User: The target is subunit D of a bacterial V-type ATP synthase: MGRKSWVKINIAATKTNLLKSKKLLSLTREGHALLDEKRRILINELTSVVHIVDKLQREVDIAMQGAYGLMDKTIVIMGRKRLEELSFSIDIKTSLSISERRIMGVSLPIINMNVKENPPYYSAYEVSFYVDEVIIRFKEILKLIIQLAEKKIALIRIAKEVQKTIRKVNALEKIYLPFYEDSVKYINDRLDEDSREAFSMLKLIKERISFVARHS
The starting minibinder is: EIYKELISELEKIASGKKNDFSRHFARPLFDAFKKLLSEYSDSFTDEEIEVISEKFKEFIKFL

The two are predicted to dock like this:
């Protein structure tokens, strides 16, 4: 990195440029503070969503294992042929809608699913309790999977915005803030040096004028 | 496109279960997910679609 020194050489050391550089530095500091706060808020939200996703994944795994176990038990009790005959009458209907919410400029989906309750599809009352329970369990799995999908999308979107925000904060901290800080210092030091040179020259001129006036 | 490949893969898995009673419990899950992917595909990136479909593929394969 060619260092900031050649940039200082390319900036004219004037009072106008000093004021411009100070203003840019102040704006950059303000931007840094705002982005740093955005980073903190988004990381907190990311952490919360990670925990929710982890919990939901475990709930789905448990629910799937439970539903498979109950299905096996139902097959043992009813027999495969009888269960297959009943299954052709099963009609589960769903409807989906998507809305959104926002956090720090990130659009997060809200997925709502409605699972329609249909009347019992069969009349075998003693065996229907097992089939009814299997249907209930799979309906719950459907709801959990949709919730998991919603939260996984939120996780991806928040993580991407965190990454973008971190890059912006790093650029401000490592490139733009040092650049403007060094520019202000360079211009200010150069103006002070010029002032000392002008003062020394003026003093020398005054000494020459005084000598000429007193000659003799 | 990943979206089209995912839909084709899910359809192939679901079709392979047509003689098993378990497909009548898996079909509503597949239909809901297919509807999500097809009706709202513009709302999601290919990466998002692939990530959310992974658990659903796992479930369908076991049915």
């Amino acid at each position: 990195m060619g260092r900031k020194s050649w940039v200082k050489i390319n900036i004219a050391a004037t009072k106008t440029n000093l004021l411009k550089s100070k203003k840019l530095l102040s704006l950059t500091r303000e931007g840094h503070a705002l982005l740093d706060e955005k980073r903190r808020i988004l990381i907190n939200e990311l952490t919360s969503v990670v925990h929710i996703v982890d919990k939901l994944q475990r709930e789905v795994d448990i629910a799937m294992q439970g539903a498979y176990g109950l299905m096996d038990k139902t097959i043992v009790i009813m027999g495969r042929k009888r269960l297959e005959e009943l299954s052709f009458s099963i009609d589960i209907k769903t409807s989906l809608s998507i809305s959104e919410r926002r956090i720090m400029g990130v659009s997060l989906p809200i997925i709502n699913m409605n699972v329609k309750e249909n009347p019992p599809y069969y009349s075998a009352y003693e065996v229907s309790f097992y089939v009814d329970e299997v249907i209930i369990r799979f309906k719950e799995i459907l709801k959990l999977i949709i919730q998991l999908a919603e939260k996984k999308i939120a996780l991806i979107r928040i993580a991407k915005e965190v990454q973008k925000t971190i890059r912006k904060v790093n650029a401000l901290e490592k490139i733009y803030l040092p650049f403007y800080e060094d520019s202000v210092k360079y211009i200010n030091d150069r103006l002070d040096e010029d002032s000392r040179e002008a003062f020394s020259m003026l003093k020398l001129i005054k000494e020459r004028i005084s000598f000429v006036a007193r000659h003799s | 496109e990943i979206y089209k490949e995912l839909i084709s893969e899910l359809e192939k898995i679901a079709s392979g279960k047509k003689n098993d009673f378990s497909r009548h419990f898996a079909r509503p899950l597949f239909d809901a997910f297919k509807k999500l992917l097809s009706e709202y595909s513009d709302s999601f990136t290919d990466e998002e679609i692939e990530v959310i479909s992974e658990k659903f593929k796992e479930f369908i394969k076991f049915l």
What is the site like?

Reply: It is a largely hydrophobic surface of target helices and strands, including Ile98, Phe138, Leu142 and Ile153, with the basic Lys152, Arg157 and Lys160 at one end. The binder meets it with helices 2 and 3. All structures and binding effects here are computed, not measured. Each variant is compared with the baseline, the best design so far.

User: What does R23H/F44L do?

Reply: Predicted affinity decreases, and no reliable complex emerges. Binder Arg23 in helix 2 has no lasting contact, but loop residue Phe44 rests against target Ile98 and Ile153. Leucine may fill that space less well, though the substitutions are not separated.

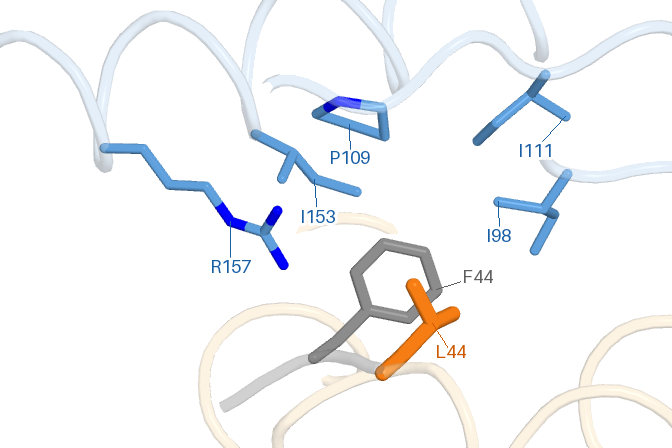
F44L near target Ile98 and Ile153, with the old side chain gray, the new one orange and target residues blue. Only one of the repeated predictions is pictured each time, with dashes for its possible hydrogen bonds; a bond that most other predictions lack is treated as absent in the text.

User: And L29R?

Reply: It is predicted to be deleterious, leaving the binder's placement uncertain. Leu29 in helix 2 touches target Leu142, and arginine probably pays for burying a charge on that nonpolar patch.

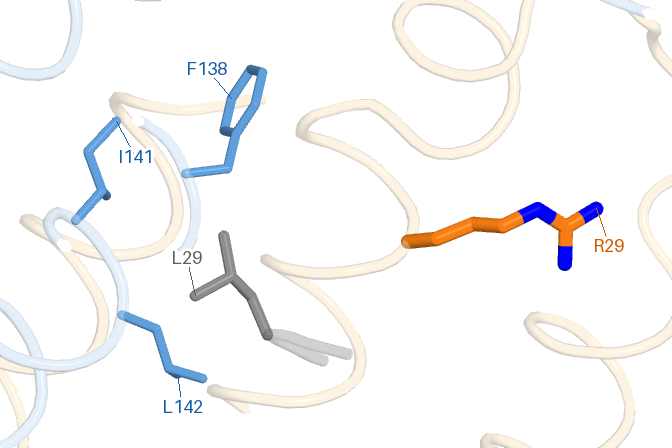
L29R overlaid on the baseline pose, near target Phe138, Ile141 and Leu142.

User: What about K55E?

Reply: Predicted affinity increases. This helix 3 position keeps its contact with target Leu148 and gains a salt bridge to target Lys152, plausibly because the charges now complement each other. K55E enters the baseline.

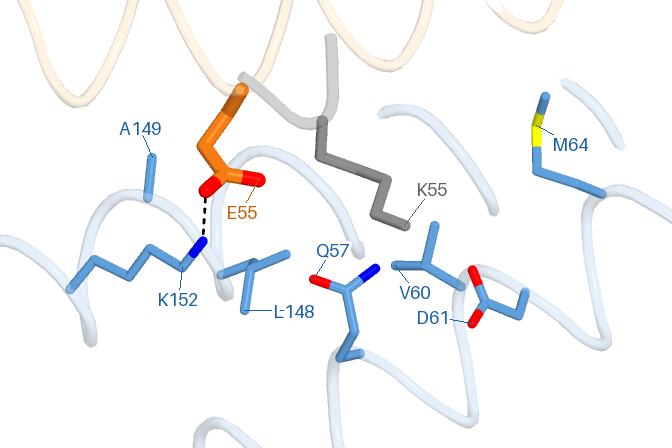
K55E beside target Leu148 and Lys152.

User: How does F21Y/F25Y/E48Q fare?

Reply: It is predicted to bind far worse, with no dependable pose. In the baseline's helix 2, Phe21 contacts target Leu83 and Glu84, while Phe25 sits among target Met71, Ile90, Val134 and Phe138. Glu48 in helix 3 pairs with target Arg157. Burying a hydroxyl and losing that salt bridge could both contribute.

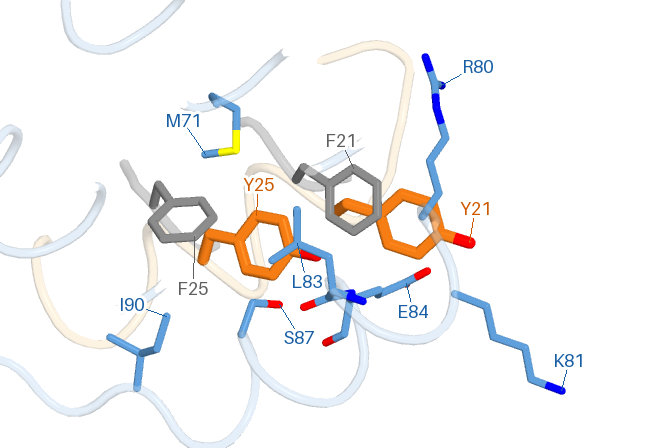
F21Y and F25Y overlaid on the baseline pose, near target Met71, Leu83 and Ile90.

User: And F21R/E48D/E55I?

Reply: The combination is predicted to be neutral. Binder Arg21 turns toward target Tyr68 and Ile75 and forms a salt bridge with Asp72. Binder Asp48 keeps the bridge to target Arg157, while Ile55 trades the one to target Lys152 for nonpolar contact. Gains and losses may cancel, and the baseline stays.

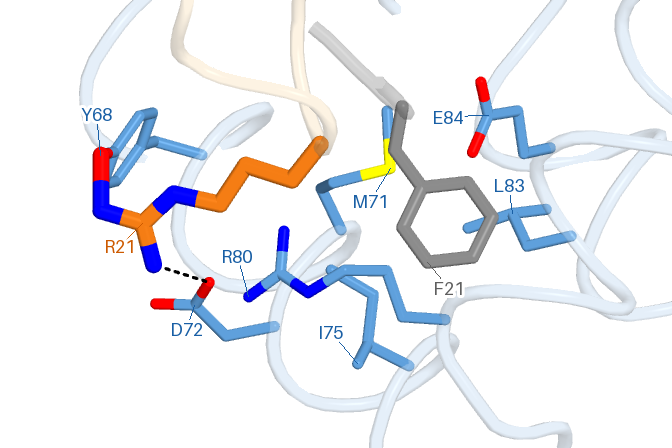
F21R near target Tyr68, Asp72 and Ile75.

User: What does F62M do?

Reply: Predicted affinity is essentially unchanged, so it is not adopted. At this helix 3 position, methionine still touches target Met64 and replaces the ring's packing against target Tyr68 with a backbone hydrogen bond. An aromatic seems dispensable here.

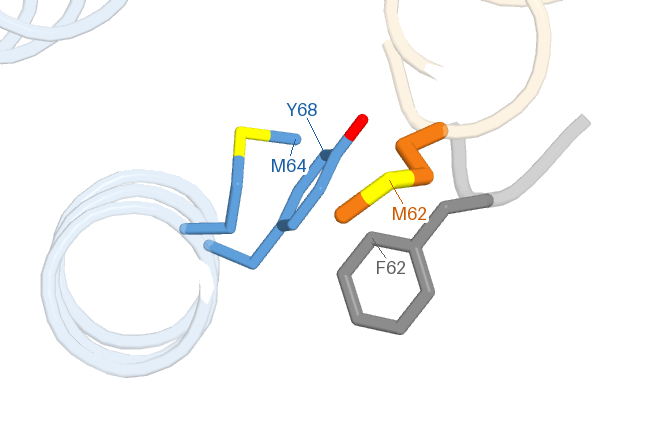
F62M beside target Met64 and Tyr68.

User: What about D20P/A32V/E48D?

Reply: This variant is expected to enhance affinity. Loop residue Asp20 lies near the like charge of target Glu84; proline removes that repulsion and nestles against target Arg80, Leu83 and Glu84. In helix 2, Val32 fills out against target Thr94 and Leu96, which alanine only grazes. Asp48 retains the bridge to target Arg157. All three are carried forward, their separate shares unknown.

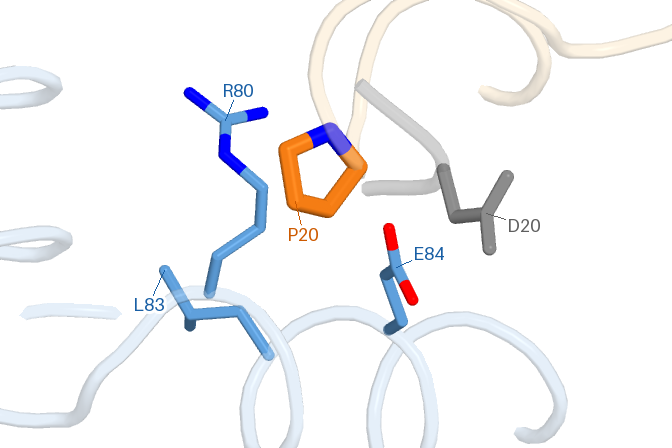
D20P near target Arg80, Leu83 and Glu84, with the old binder overlaid on the new pose.

User: And E58K/F62M?

Reply: Predicted affinity is higher, and both join the baseline. The contacts do not explain why. Glu58 in helix 3 has no stable partner, and lysine brings a like charge near target Lys152. Binder Met62 again gives up packing against target Tyr68 while retaining contact with Met64.

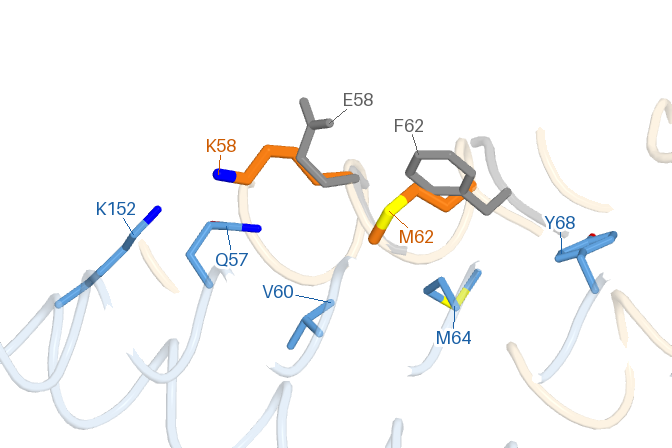
E58K and F62M near target Met64, Tyr68 and Lys152.

User: What does S43N do?

Reply: It is predicted to be neutral and is not kept. This helix 2 position hydrogen-bonds to target Arg157 through its backbone with either side chain. Asparagine's added contact with target Ile98 apparently brings little.

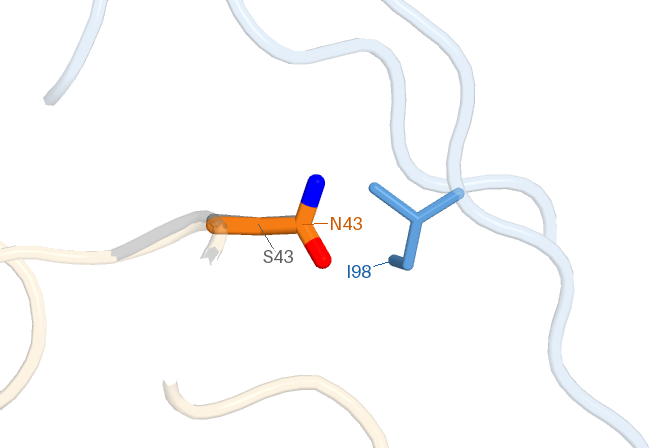
S43N beside target Ile98.

User: How about I2V/F21L/E47Y?

Reply: It is predicted to bind better and becomes the baseline. Position 2, near the binder's N-terminus, stays off the interface. Leu21 keeps target Met71, Ser87 and Val134 but loses phenylalanine's other neighbors. Tyr47 in helix 3 gives up a salt bridge to target Lys160 without finding a replacement. Leucine may fit more comfortably, but the contacts offer no clear explanation.

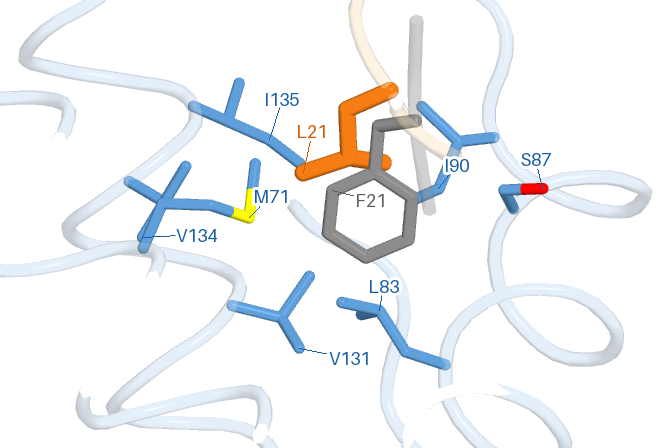
F21L among target Met71, Ser87 and Val134.

User: And H24F/F25L/Y47E?

Reply: Predicted affinity decreases. In helix 2, His24 donates a hydrogen bond to the backbone of target Ser87, which phenylalanine cannot do. Phe25 now spans target Ile92, Ile135, Phe138, Lys139 and Leu142, whereas leucine reaches only Phe138. The binder repositions, and Glu47's restored bridge to target Lys160 evidently does not compensate.

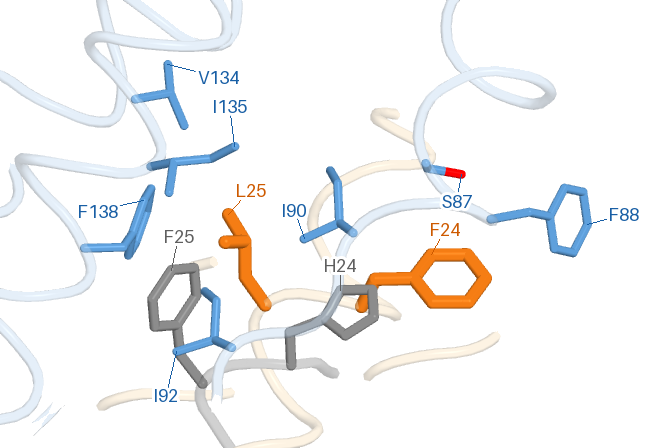
H24F and F25L near target Ser87, Ile92 and Phe138.

User: What about S8E/K35E/S43N?

Reply: It is expected to reduce affinity sharply. Position 8 in helix 1 makes no lasting contact either way, and Asn43 keeps the backbone bond to target Arg157. Lys35 in helix 2 lies along target Leu96, Ser97 and Ile98, but glutamate retains only Leu96, and the binder moves. Lysine's longer aliphatic stem may matter, though it is not tested alone.

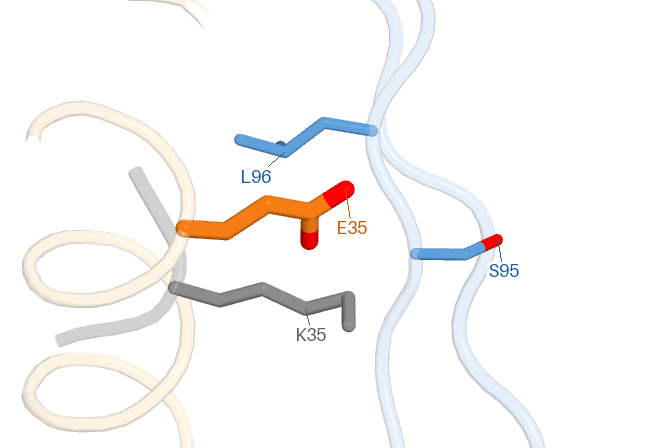
K35E near target Ser95 and Leu96, with the old binder overlaid on the new pose.

User: And H24F/F25L/S43N?

Reply: This variant is predicted to bind worse. Binder Phe24 touches target Ile90 but lacks the bond to Ser87, and Leu25 again reaches only target Phe138. Asn43 adds contact with target Ile98, yet the binder is displaced, consistent with a loosened helix 2 anchor.

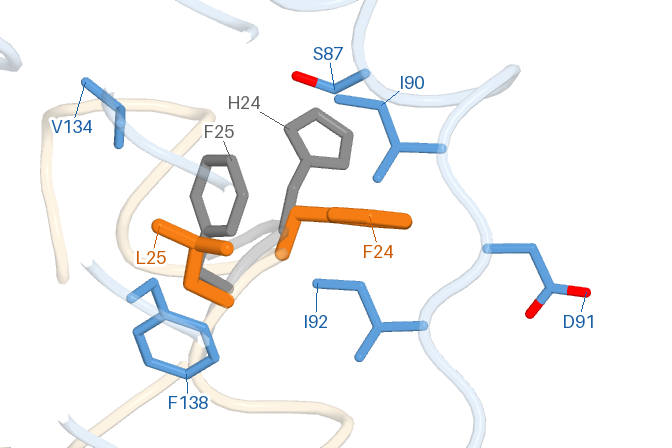
H24F and F25L near target Ser87, Ile90 and Phe138, with the old binder overlaid on the new pose.

User: What does S43Q do?

Reply: It is predicted to be deleterious. The backbone bond to target Arg157 survives, but the binder settles differently, and its Leu21 loses target Met71 and Val134. The local contacts do not explain this distant change.

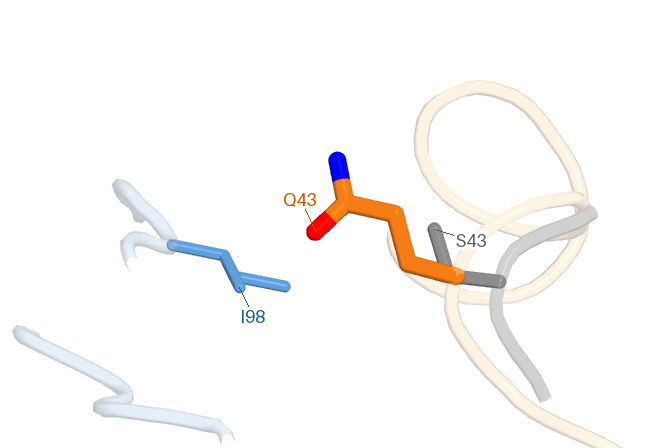
S43Q beside target Ile98, with the old binder overlaid on the new pose.

User: How does E39T/Y40N/F56V fare?

Reply: Predicted affinity is much lower, and no trustworthy complex forms. In helix 2, Glu39 only brushes target Ile98, but Tyr40 covers Ile98 and Pro109. Phe56 in helix 3 meets target Ala149. Removing two large rings likely empties nonpolar space and may also destabilize the binder.

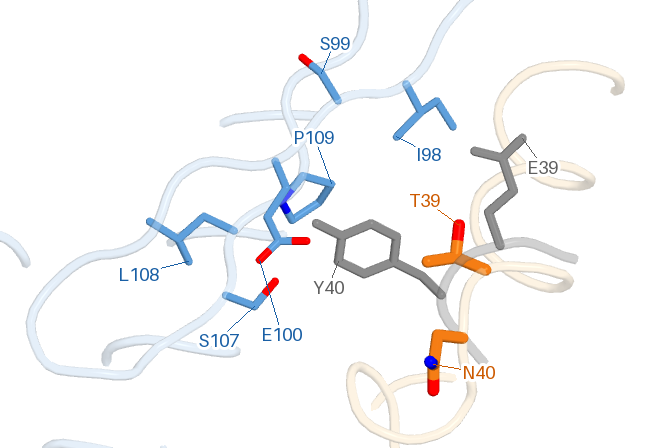
E39T and Y40N overlaid on the baseline pose, near target Ile98 and Pro109.

User: And I52M/F59L/L63M?

Reply: Predicted affinity decreases greatly. In helix 3, Met52 still meets target Ile153, but Leu59 keeps only target Ile145, losing phenylalanine's reach to Leu148 and Ala149. Terminal Met63 retains target Phe138 and Tyr68 but loses Met64 and Ile145. The binder changes position, and thinner hydrophobic packing is a plausible cause.

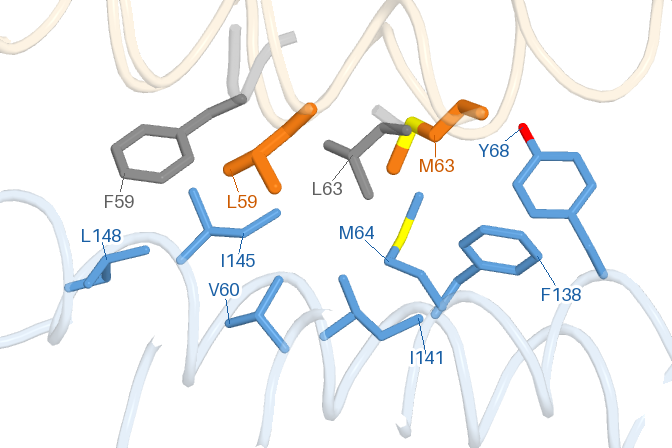
F59L and L63M near target Met64, Phe138, Ile145 and Leu148.

User: What about H24F alone?

Reply: It is expected to reduce affinity. Phenylalanine touches target Ser87 and Ile90, but histidine's hydrogen bond disappears and the binder rearranges. This suggests that the polar contact is worth more than extra hydrophobic surface here.

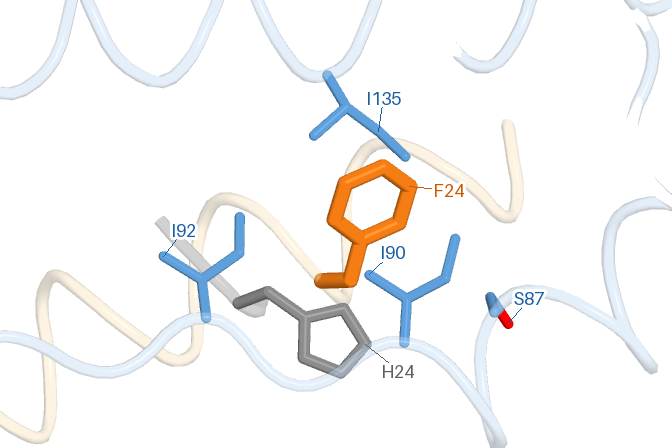
H24F beside target Ser87 and Ile90.

User: And S43N on this baseline?

Reply: Here predicted affinity is lower, unlike the earlier neutral result. Asparagine makes the same contacts with target Ile98 and Arg157, but the binder moves, and its Leu21, Phe25 and Pro28 lose contacts. The effect seems to depend on the surrounding sequence.

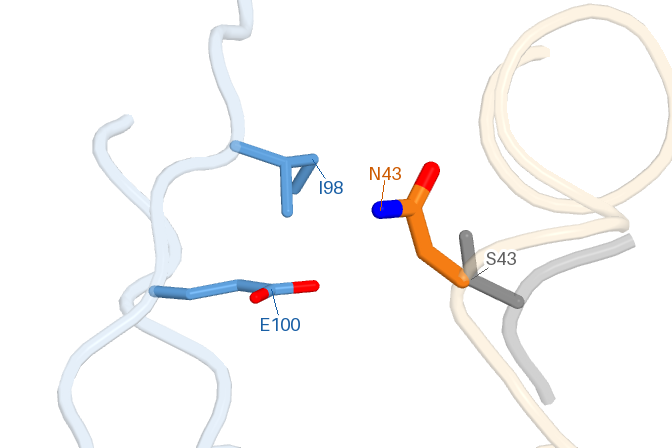
S43N near target Ile98 and Glu100, with the old binder overlaid on the new pose.

User: Which design is best overall?

Reply: The one carrying I2V/D20P/F21L/A32V/E48D/K55E/E58K/F62M. It is predicted to bind far better than the start, with a confidently modelled interface.
Its sequence is: EVYKELISELEKIASGKKNPLSRHFARPLFDVFKKLLSEYSDSFTDYDIEVISEEFKKFIKML

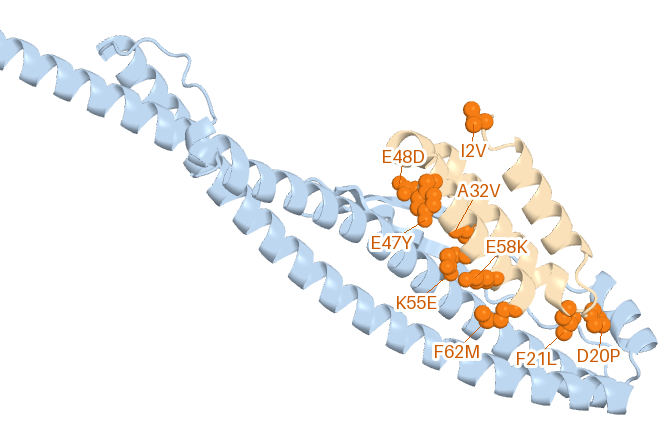
The final complex, with the target pale blue, the binder pale orange and side chains that differ from the start as orange spheres.

User: What does this target want from a binder?

Reply: The predictions favor a broad hydrophobic face. On helix 2, that means Phe25 against target Phe138 and Leu142, a nonpolar residue at 29, and Val32, Leu36 and Tyr40 along the target's strands. Phe44, Phe56, Phe59 and Leu63 continue that face, while positions 21 and 62 need no aromatic ring. Most of this evidence comes from combined substitutions.

They also favor histidine at binder position 24 for the backbone of target Ser87, and acids at 48 and 55 facing the target's basic end, where Asp48 ends up paired with Lys160 and Glu55 with Lys152. Pro20, Lys35 and Ser43 belong to the favored design too.

They disfavor arginine at 29, phenylalanine at 24, larger amides at 43 in this design, and combinations that shrink the large nonpolar side chains at 25, 40, 44, 56 or 59.